# Reading a Binder Interface on a YopX-Domain Protein

The target is a YopX protein domain-containing protein from Bacteroidales bacterium; the sequence may be one domain of it.

Target: MIIYRYRATLPQSKVFYRIYEVKSNMTLFAFNSFILADLEFAPDQIVMFEGCDADGYLCSEYGMFDTGDGTMDCVTFEDTIKKGEPVLNYIYDIADDRYIRLEFIDEVKFVPMRSYPHNSEGKGHNPDQFSSHYEDIVVYKEDIEEKLEEVLDTEDLPICDE

The site combines several surfaces. Loop residues Gly63, Met64, Phe65 and Thr67 lie near Ile46. Strand and loop residues Asp93, Ala95, Asp96 and Asp97 form an acidic stretch. A helix offers Ile144, Lys147, Leu148 and Val151, with greasy and charged groups side by side.

The binder is a 94-residue minibinder. Its helices 2 and 3 supply most of the contacts.

Starting design: DDDDDFFRAFLFGYRFRYRFRDDGDDDDIFEYFRFLFGNAPHLSERLDKLLDKLRELSGDPDSPEYRKVYRRLRSYAIQYHRLQPLYSLYLELQ

In silico complex, binder last:
């Protein structure tokens, strides 16, 4: 059993960090469940991970549904390292670009009887999950598909092949 | 009981359709989507927000900012669209 350490930071805070120790074969979805609980976030938004190379260039996108690179529940931390993606952005608010940057540090020894994943070290207050209010309920707008067609290329649209 | 039957059928359909890893933690995926469906009206608001941001940047479509928002909108829209049939089924059982 190999344990990976990640340093979690926020682009908007110079104080905040967490060190997370995770099993290398843990899925990104399992980590999503853990980090939502650790940060006291509601699991009520479409989220995703971005995998980035050591130079910071985007390589992969991992959602709950496949957008081209596989899903959070099929991709493990070791998969991302094997692909050369030591930086992962966990995007918990896609619309407002709110995310946590996870940078791979090293491998450490598995400690029997210890829970994984866990936070081994940290500083700073949890970020707010959103800056918006939840009081305004927005009903599904049937013109969304038309709006998307005006902006996205047709090959990018989620049009059913069947 | 009807909710349980719905979510078992949903997880089967999701697992079968979207290559779901079977590591014995289907309850976590079930609960994630359960909470997500309770907030589905807010999900369309976030999509509208991304659309508005991209339109604001349309004067410079080669900018890094436009490209980032376009990528985010595409990823969100694909997931939002794929969620809609499952959300419709959820509403039928309410």
């Amino acid at each position: 059993m190999i344990i990976y350490r990640y340093r979690a930071t926020l682009p908007q805070s110079k104080v905040f960090y967490r060190i997370y120790e995770v099993k290398s074969n843990m899925t990104l979805f399992a980590f999503n469940s853990f980090i939502l609980a650790d940060l006291e976030f509601a699991p009520d938004q479409i989220v995703m991970f971005e995998g980035c190379d050591a130079d910071g260039y985007l390589c992969s996108e991992y959602g709950m549904f496949d957008t081209g690179d596989g899903t959070m529940d099929c991709v493990t931390f070791e998969d991302t390292i094997k692909k050369g993606e030591p930086v992962l952005n966990y995007i918990y608010d896609i619309a407002d670009d709110r995310y946590i940057r996870l940078e791979f540090i090293d491998e450490v020894k598995f400690v029997p009887m210890r829970s994984y994943p866990h936070n081994s070290e940290g500083k700073g207050h949890n970020p707010d999950q959103f800056s918006s209010h939840y009081e305004d309920i927005v009903v599904y707008k049937e013109d969304i598909e038309e709006k998307l067609e005006e902006v996205l290329d047709t090959e990018d649209l989620p049009i059913c092949d069947e | 009981d009807d909710d349980d039957d719905f979510f078992r059928a949903f997880l089967f359909g999701y697992r079968f359709r979207y290559r779901f890893r079977d590591d014995g933690d289907d309850d976590d995926i079930f609960e994630y989507f359960r909470f997500l469906f309770g907030n589905a009206p807010h999900l369309s608001e976030r999509l509208d927000k991304l659309l508005d941001k991209l339109r604001e940047l349309s004067g410079d479509p080669d900018s890094p900012e436009y490209r980032k928002v376009y990528r985010r909108l595409r990823s969100y829209a694909i997931q939002y669209h794929r969620l809609q049939p499952l959300y419709s089924l959820y509403l039928e059982l309410q």

Structures and outcomes alike are computed: the verdicts express how good each interface is predicted to be, and no experiment stands behind them. The starting design is the first incumbent, and a trial replaces it only by scoring above it.

## Trial 1: K49Q + Y80T

Lys49 is on binder helix 2 and Tyr80 on helix 3. What happens when both become smaller or neutral polar residues?

Result: The pair scores far below the incumbent, which stays. Lys49 had a salt bridge with target Asp96, while Tyr80 only grazed Ile46 and Tyr140. The new model settles on no trustworthy binding arrangement, so Gln49 and Thr80 have no contacts to interpret. Losing a positive charge beside an acid may contribute, but the replacements are not separated.

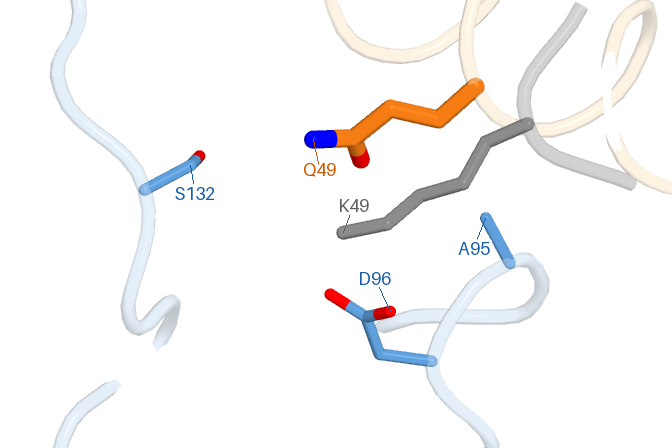
K49Q, old side chain gray and new one orange, with target residues Ala95, Asp96 and Ser132 in blue. The close-ups each come from a single predicted structure, whose polar contacts are dashed; some don't hold up in repeat predictions, and the text doesn't count them.

## Trial 2: Y70H + Q79W

Both positions are on binder helix 3. Can His70 and Trp79 take over from Tyr70 and Gln79?

Result: This pair is inferior by the score, and by a wide margin; the incumbent stays. Tyr70 had rested on target Leu152 and Asp156, with hydrogen bonds to Asp156 and the backbone of Asp153. Gln79 had touched Ile46 and Phe65 and hydrogen-bonded to Met64's backbone. No reliable pose replaces these. Trp79's bulk may be hard to fit, though His70 could equally be responsible.

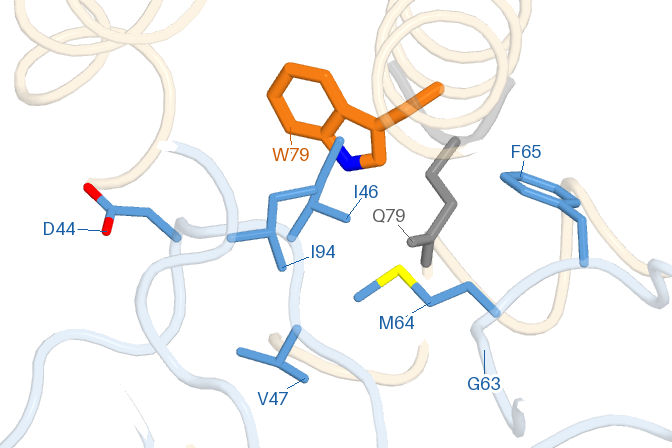
Q79W, with target residues including Ile46, Met64 and Phe65.

## Trial 3: I78L + Q79A

These neighbors sit on helix 3. Does reshaping one greasy side chain and trimming the polar one beside it help?

Result: The combination is predicted to be strongly damaging, and the incumbent stays. Ile78 had leaned on target Thr67; Leu78 meets Phe65 instead. Ala79 still touches Ile46 and Phe65 but cannot make Gln79's hydrogen bond to Met64's backbone. The pose also shifts, and binder Ile29 and Tyr32 lose Phe29. Alanine's missing polar group is a plausible part of the cost.

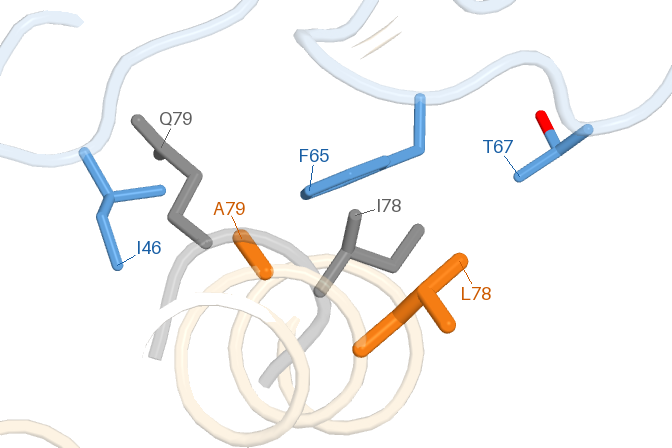
Q79A and I78L, with target residues Ile46, Phe65 and Thr67.

## Trial 4: I29T + Q79A

Ala79 returns, now with a replacement at Ile29 on helix 2. How does a polar threonine fare there?

Result: The pair scores below the incumbent, which is kept. Ile29 had packed against target Phe29, whereas Thr29 finds no steady partner. Ala79 again lacks the hydrogen bond to Met64, and Tyr32 loses its own to Gln45's backbone as the pose moves. Threonine is less greasy than isoleucine, which may suit Phe29 poorly, but the shares of blame remain unknown.

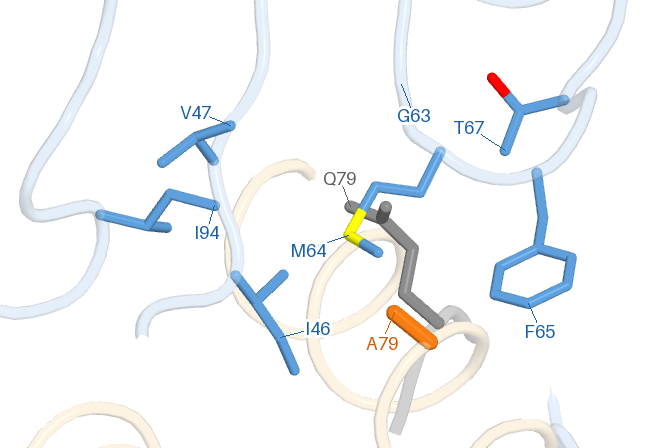
Q79A, with target residues including Ile46, Met64 and Phe65.

## Trial 5: F33M + Q79N

Phe33 is on helix 2, Gln79 on helix 3. Would a flexible methionine and a shorter amide do the same jobs?

Result: Far from it: the pair is inferior by the score by a large margin, and the incumbent stays. Phe33 had covered target Met64 and Phe65; Met33 makes only slight contact with Met64. Asn79 keeps its neighbors and hydrogen-bonds to the backbones of both Met64 and Phe65. Losing an aromatic ring beside Phe65 may therefore matter, though the pose also shifts and weakens contacts with Leu148, Val151 and Leu152.

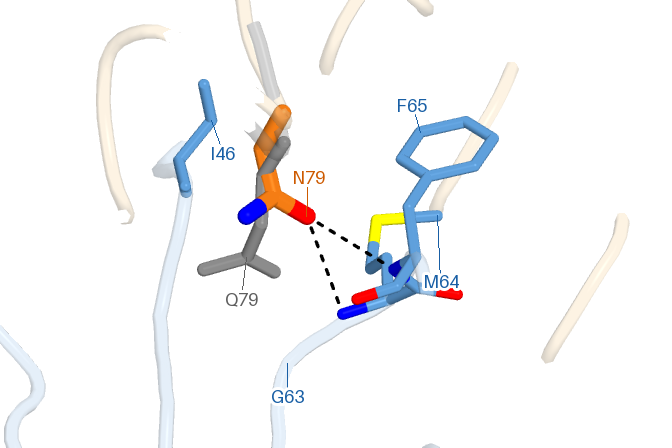
Q79N, with target residues Ile46, Gly63, Met64 and Phe65.

## Trial 6: S44R + K68R

Ser44 is on helix 2 and Lys68 on helix 3. What do two arginines bring?

Result: The pair is predicted to be advantageous. It becomes the incumbent, so both arginines are carried forward. Ser44 had brushed target Val138 and Val139; Arg44 lies along Tyr140 and Ile144, despite sitting near the like-charged Lys147. Arg68 preserves Lys68's salt bridge with Asp97. Arginine's greater length probably explains the added contact at 44, but the gain belongs to the pair.

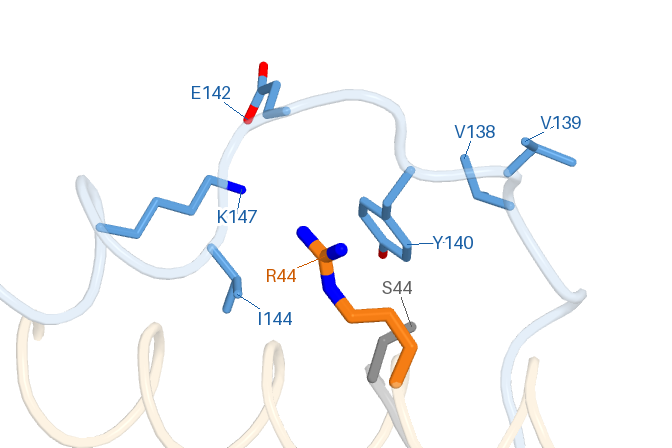
S44R, with target residues including Tyr140, Ile144 and Lys147.

## Trial 7: D48N + Y76F

Asp48 is on helix 2, Tyr76 on helix 3. Can the interface spare a charge at one and a hydroxyl at the other?

Result: The double replacement scores below the incumbent, which stays. Asp48's salt bridge with target Lys147 becomes a hydrogen bond from Asn48. Phe76 keeps Tyr76's contacts with Ile46 and Ile94. A weaker charge attraction could contribute, but the contacts do not settle which replacement costs more.

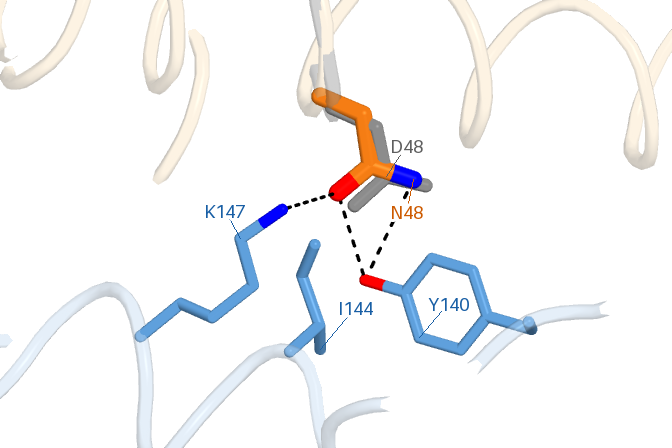
D48N, with target residues Tyr140, Ile144 and Lys147.

## Trial 8: L50V + R55M

Both positions are on helix 2. Does it matter if one greasy residue shrinks and a charged one turns greasy?

Result: The pair is predicted to be tolerated, scoring about level with the incumbent, which is kept. Val50 still covers target Ala95. Met55 gives up Arg55's salt bridge with Glu150 and only skims Val151. Elsewhere, Arg46 gains a salt bridge with Asp93 while Asp48 loses Lys147, so gains and losses may roughly cancel.

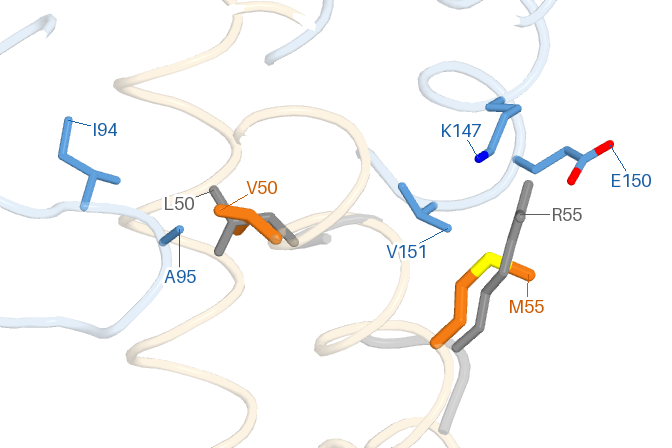
R55M and L50V, with target residues including Ala95, Glu150 and Val151.

## Trial 9: E45Y + Y80D

Glu45 is on helix 2 and Tyr80 on helix 3. Glu45 lies near target Glu135, an unfavorable pairing of like charges. Does removing it pay?

Result: The pair is far inferior by the score, and the incumbent stays. Tyr80 had made only light contact with Ile46. With no dependable pose, neither Tyr45 nor Asp80 can be read. An acid near greasy Ile46 is a poor match in principle, but the contacts cannot confirm that as the cause.

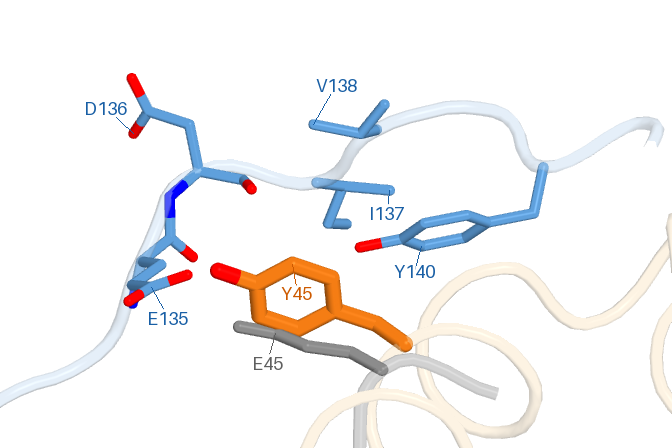
E45Y, with target residues including Glu135, Ile137 and Tyr140.

## Trial 10: F16K + Q79A

Phe16 sits in a binder loop, against target Asp73. Might a lysine do better beside that acid?

Result: The pair is predicted to be severely damaging; the incumbent stays. Lys16 finds no steady partner, so the hoped-for charge pairing does not appear. Ala79 once more loses the hydrogen bond to Met64's backbone. The pose shifts, and Phe33 comes away from Phe65 and Leu36 from Ile46. Losing Phe16's broad aromatic surface may contribute.

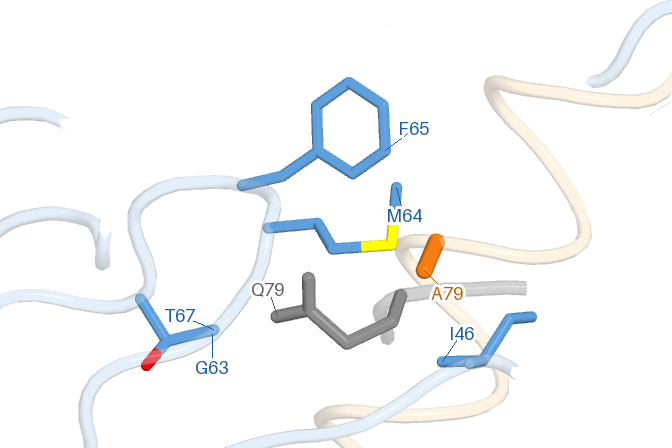
Q79A, with target residues including Ile46, Met64 and Phe65.

## Trial 11: L50N + Y70L

Leu50 is on helix 2, Tyr70 on helix 3. What if the greasy residue turns polar and the polar aromatic turns greasy?

Result: The pair scores below the incumbent, which remains. Asn50 does well on paper, touching target Ile94 and Ala95 and hydrogen-bonding to Ala95's backbone. Leu70 merely skims Val151, giving up Leu152, Asp156 and the hydrogen bonds to Asp153 and Asp156. Leucine cannot make those bonds, a likely part of the loss.

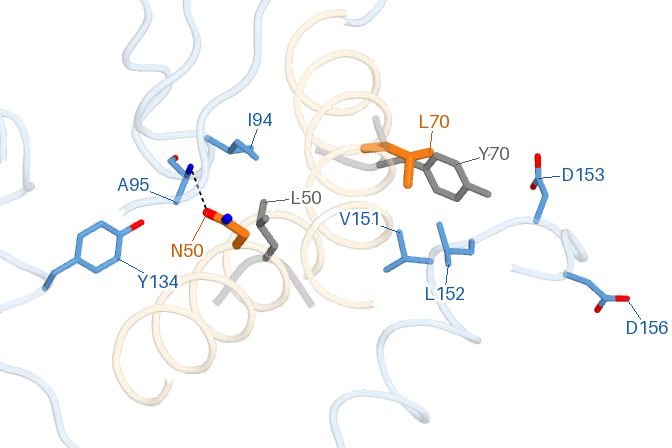
Y70L and L50N, with target residues including Ala95, Leu152, Asp153 and Asp156.

## Trial 12: D25T + Y32F

Both residues are on helix 2. Are Asp25's charge and Tyr32's hydroxyl needed?

Result: The pair is inferior by the score, so the incumbent stays. Asp25 had hydrogen-bonded to target Thr27; Thr25 has no steady contact. Phe32 keeps Phe29 and Met64 and adds Pro43. The lost polar contact at 25 may count, as may Leu36 leaving Ile46, but the two replacements cannot be told apart.

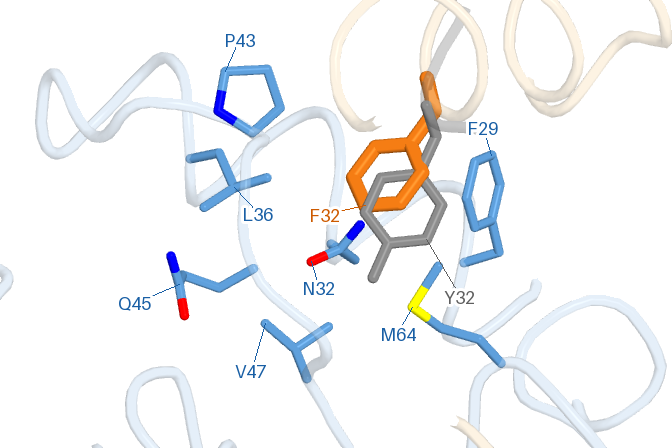
Y32F, with target residues including Phe29, Pro43 and Met64.

## Trial 13: R68H + Y80F

Both positions are on helix 3. Can His68 stand in for Arg68 while Phe80 meets the target's greasy surface?

Result: No, the pair scores below the incumbent, which stays. His68 trades the salt bridge with target Asp97 for a hydrogen bond. Phe80 lies more firmly against Ile46 than Tyr80 did, yet Leu36 loses that same residue. Histidine's weaker positive character may explain part of the drop.

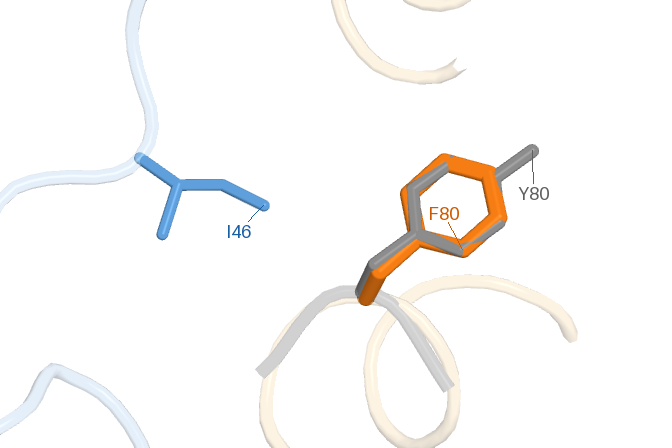
Y80F, with target residue Ile46.

## Trial 14: L43F + K53F

Two phenylalanines enter helix 2. Does extra aromatic surface help?

Result: The pair is predicted to be highly damaging, leaving the incumbent in place. Phe43 still rests on target Ile46. Phe53 scarcely meets Ala95 and loses Lys53's salt bridge with Asp96 and hydrogen bond to Ala95's backbone. A greasy ring cannot replace a positive charge beside an acid, which probably contributes, as may the shifted pose.

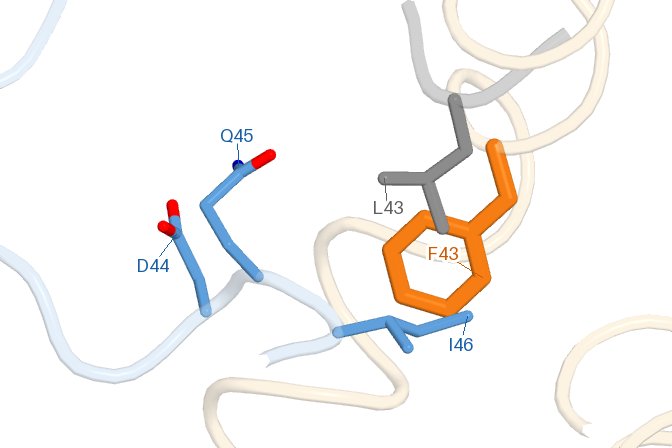
L43F, with target residues Asp44, Gln45 and Ile46.

## Trial 15: D48N + S75V

Asn48 reappears on helix 2, now with Val75 on helix 3. Does the new partner change the verdict?

Result: It does: the pair is superior by the score and becomes the incumbent. Asn48 leaves target Lys147 and settles against Tyr140. Val75 keeps Ser75's contact with Met48 and touches Glu61, without the former hydrogen bond. Valine's greasier side chain may suit Met48, but Asn48 arrived with it, so credit is shared.

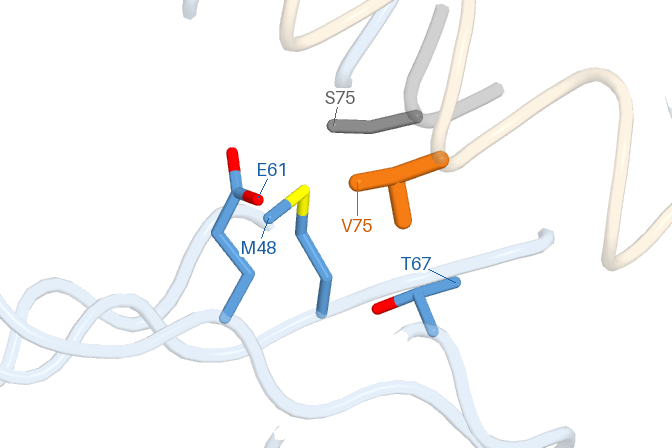
S75V, with target residues Met48, Glu61 and Thr67.

## The final design

The last incumbent is the overall best, predicted to be far superior to the start. It carries S44R, K68R, D48N and S75V.

Final design: DDDDDFFRAFLFGYRFRYRFRDDGDDDDIFEYFRFLFGNAPHLRERLNKLLDKLRELSGDPDSPEYRRVYRRLRVYAIQYHRLQPLYSLYLELQ

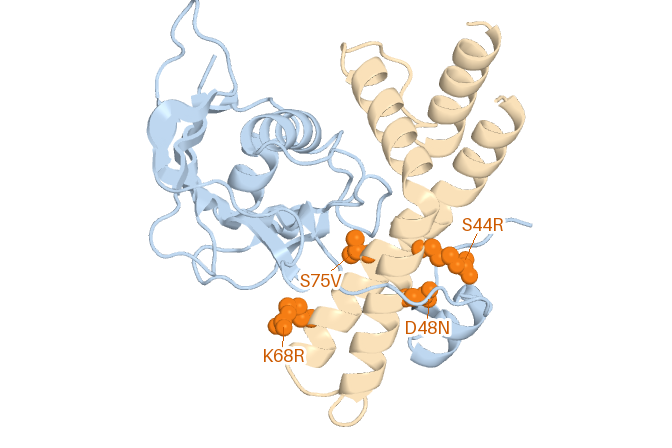
The whole final complex, target pale blue and binder pale orange, with side chains that differ from the start as orange spheres.

## What this target wants from a binder

The predictions favor a greasy, partly aromatic surface from helix 2, with Ile29, Tyr32 and Phe33 facing target Phe29, Met64 and Phe65. They also favor positive side chains against the acidic stretch: Lys49 and Lys53 at Asp96, and Arg68 at Asp97. Every trial that removes one of these charges scores lower, though always with a second replacement.

On helix 3, Tyr70 joins greasy contact with hydrogen bonds near Asp153 and Asp156, and both substitutes sit in losing pairs. Gln79 looks equally hard to replace: Trp, Ala and Asn all appear in losing pairs, even though Asn keeps the hydrogen bond to Met64. Tyr80 is puzzling, since its contacts are slight but no pair replacing it succeeds.

Some positions look more flexible. Val50 and Met55 together are tolerated, and Asn48 does well or poorly depending on its partner. Arg44 and Val75 belong to winning pairs, but neither is tested alone. The predictions advise against stripping charge beside the target's acids, or trimming the side chains that meet Met64 and Phe65.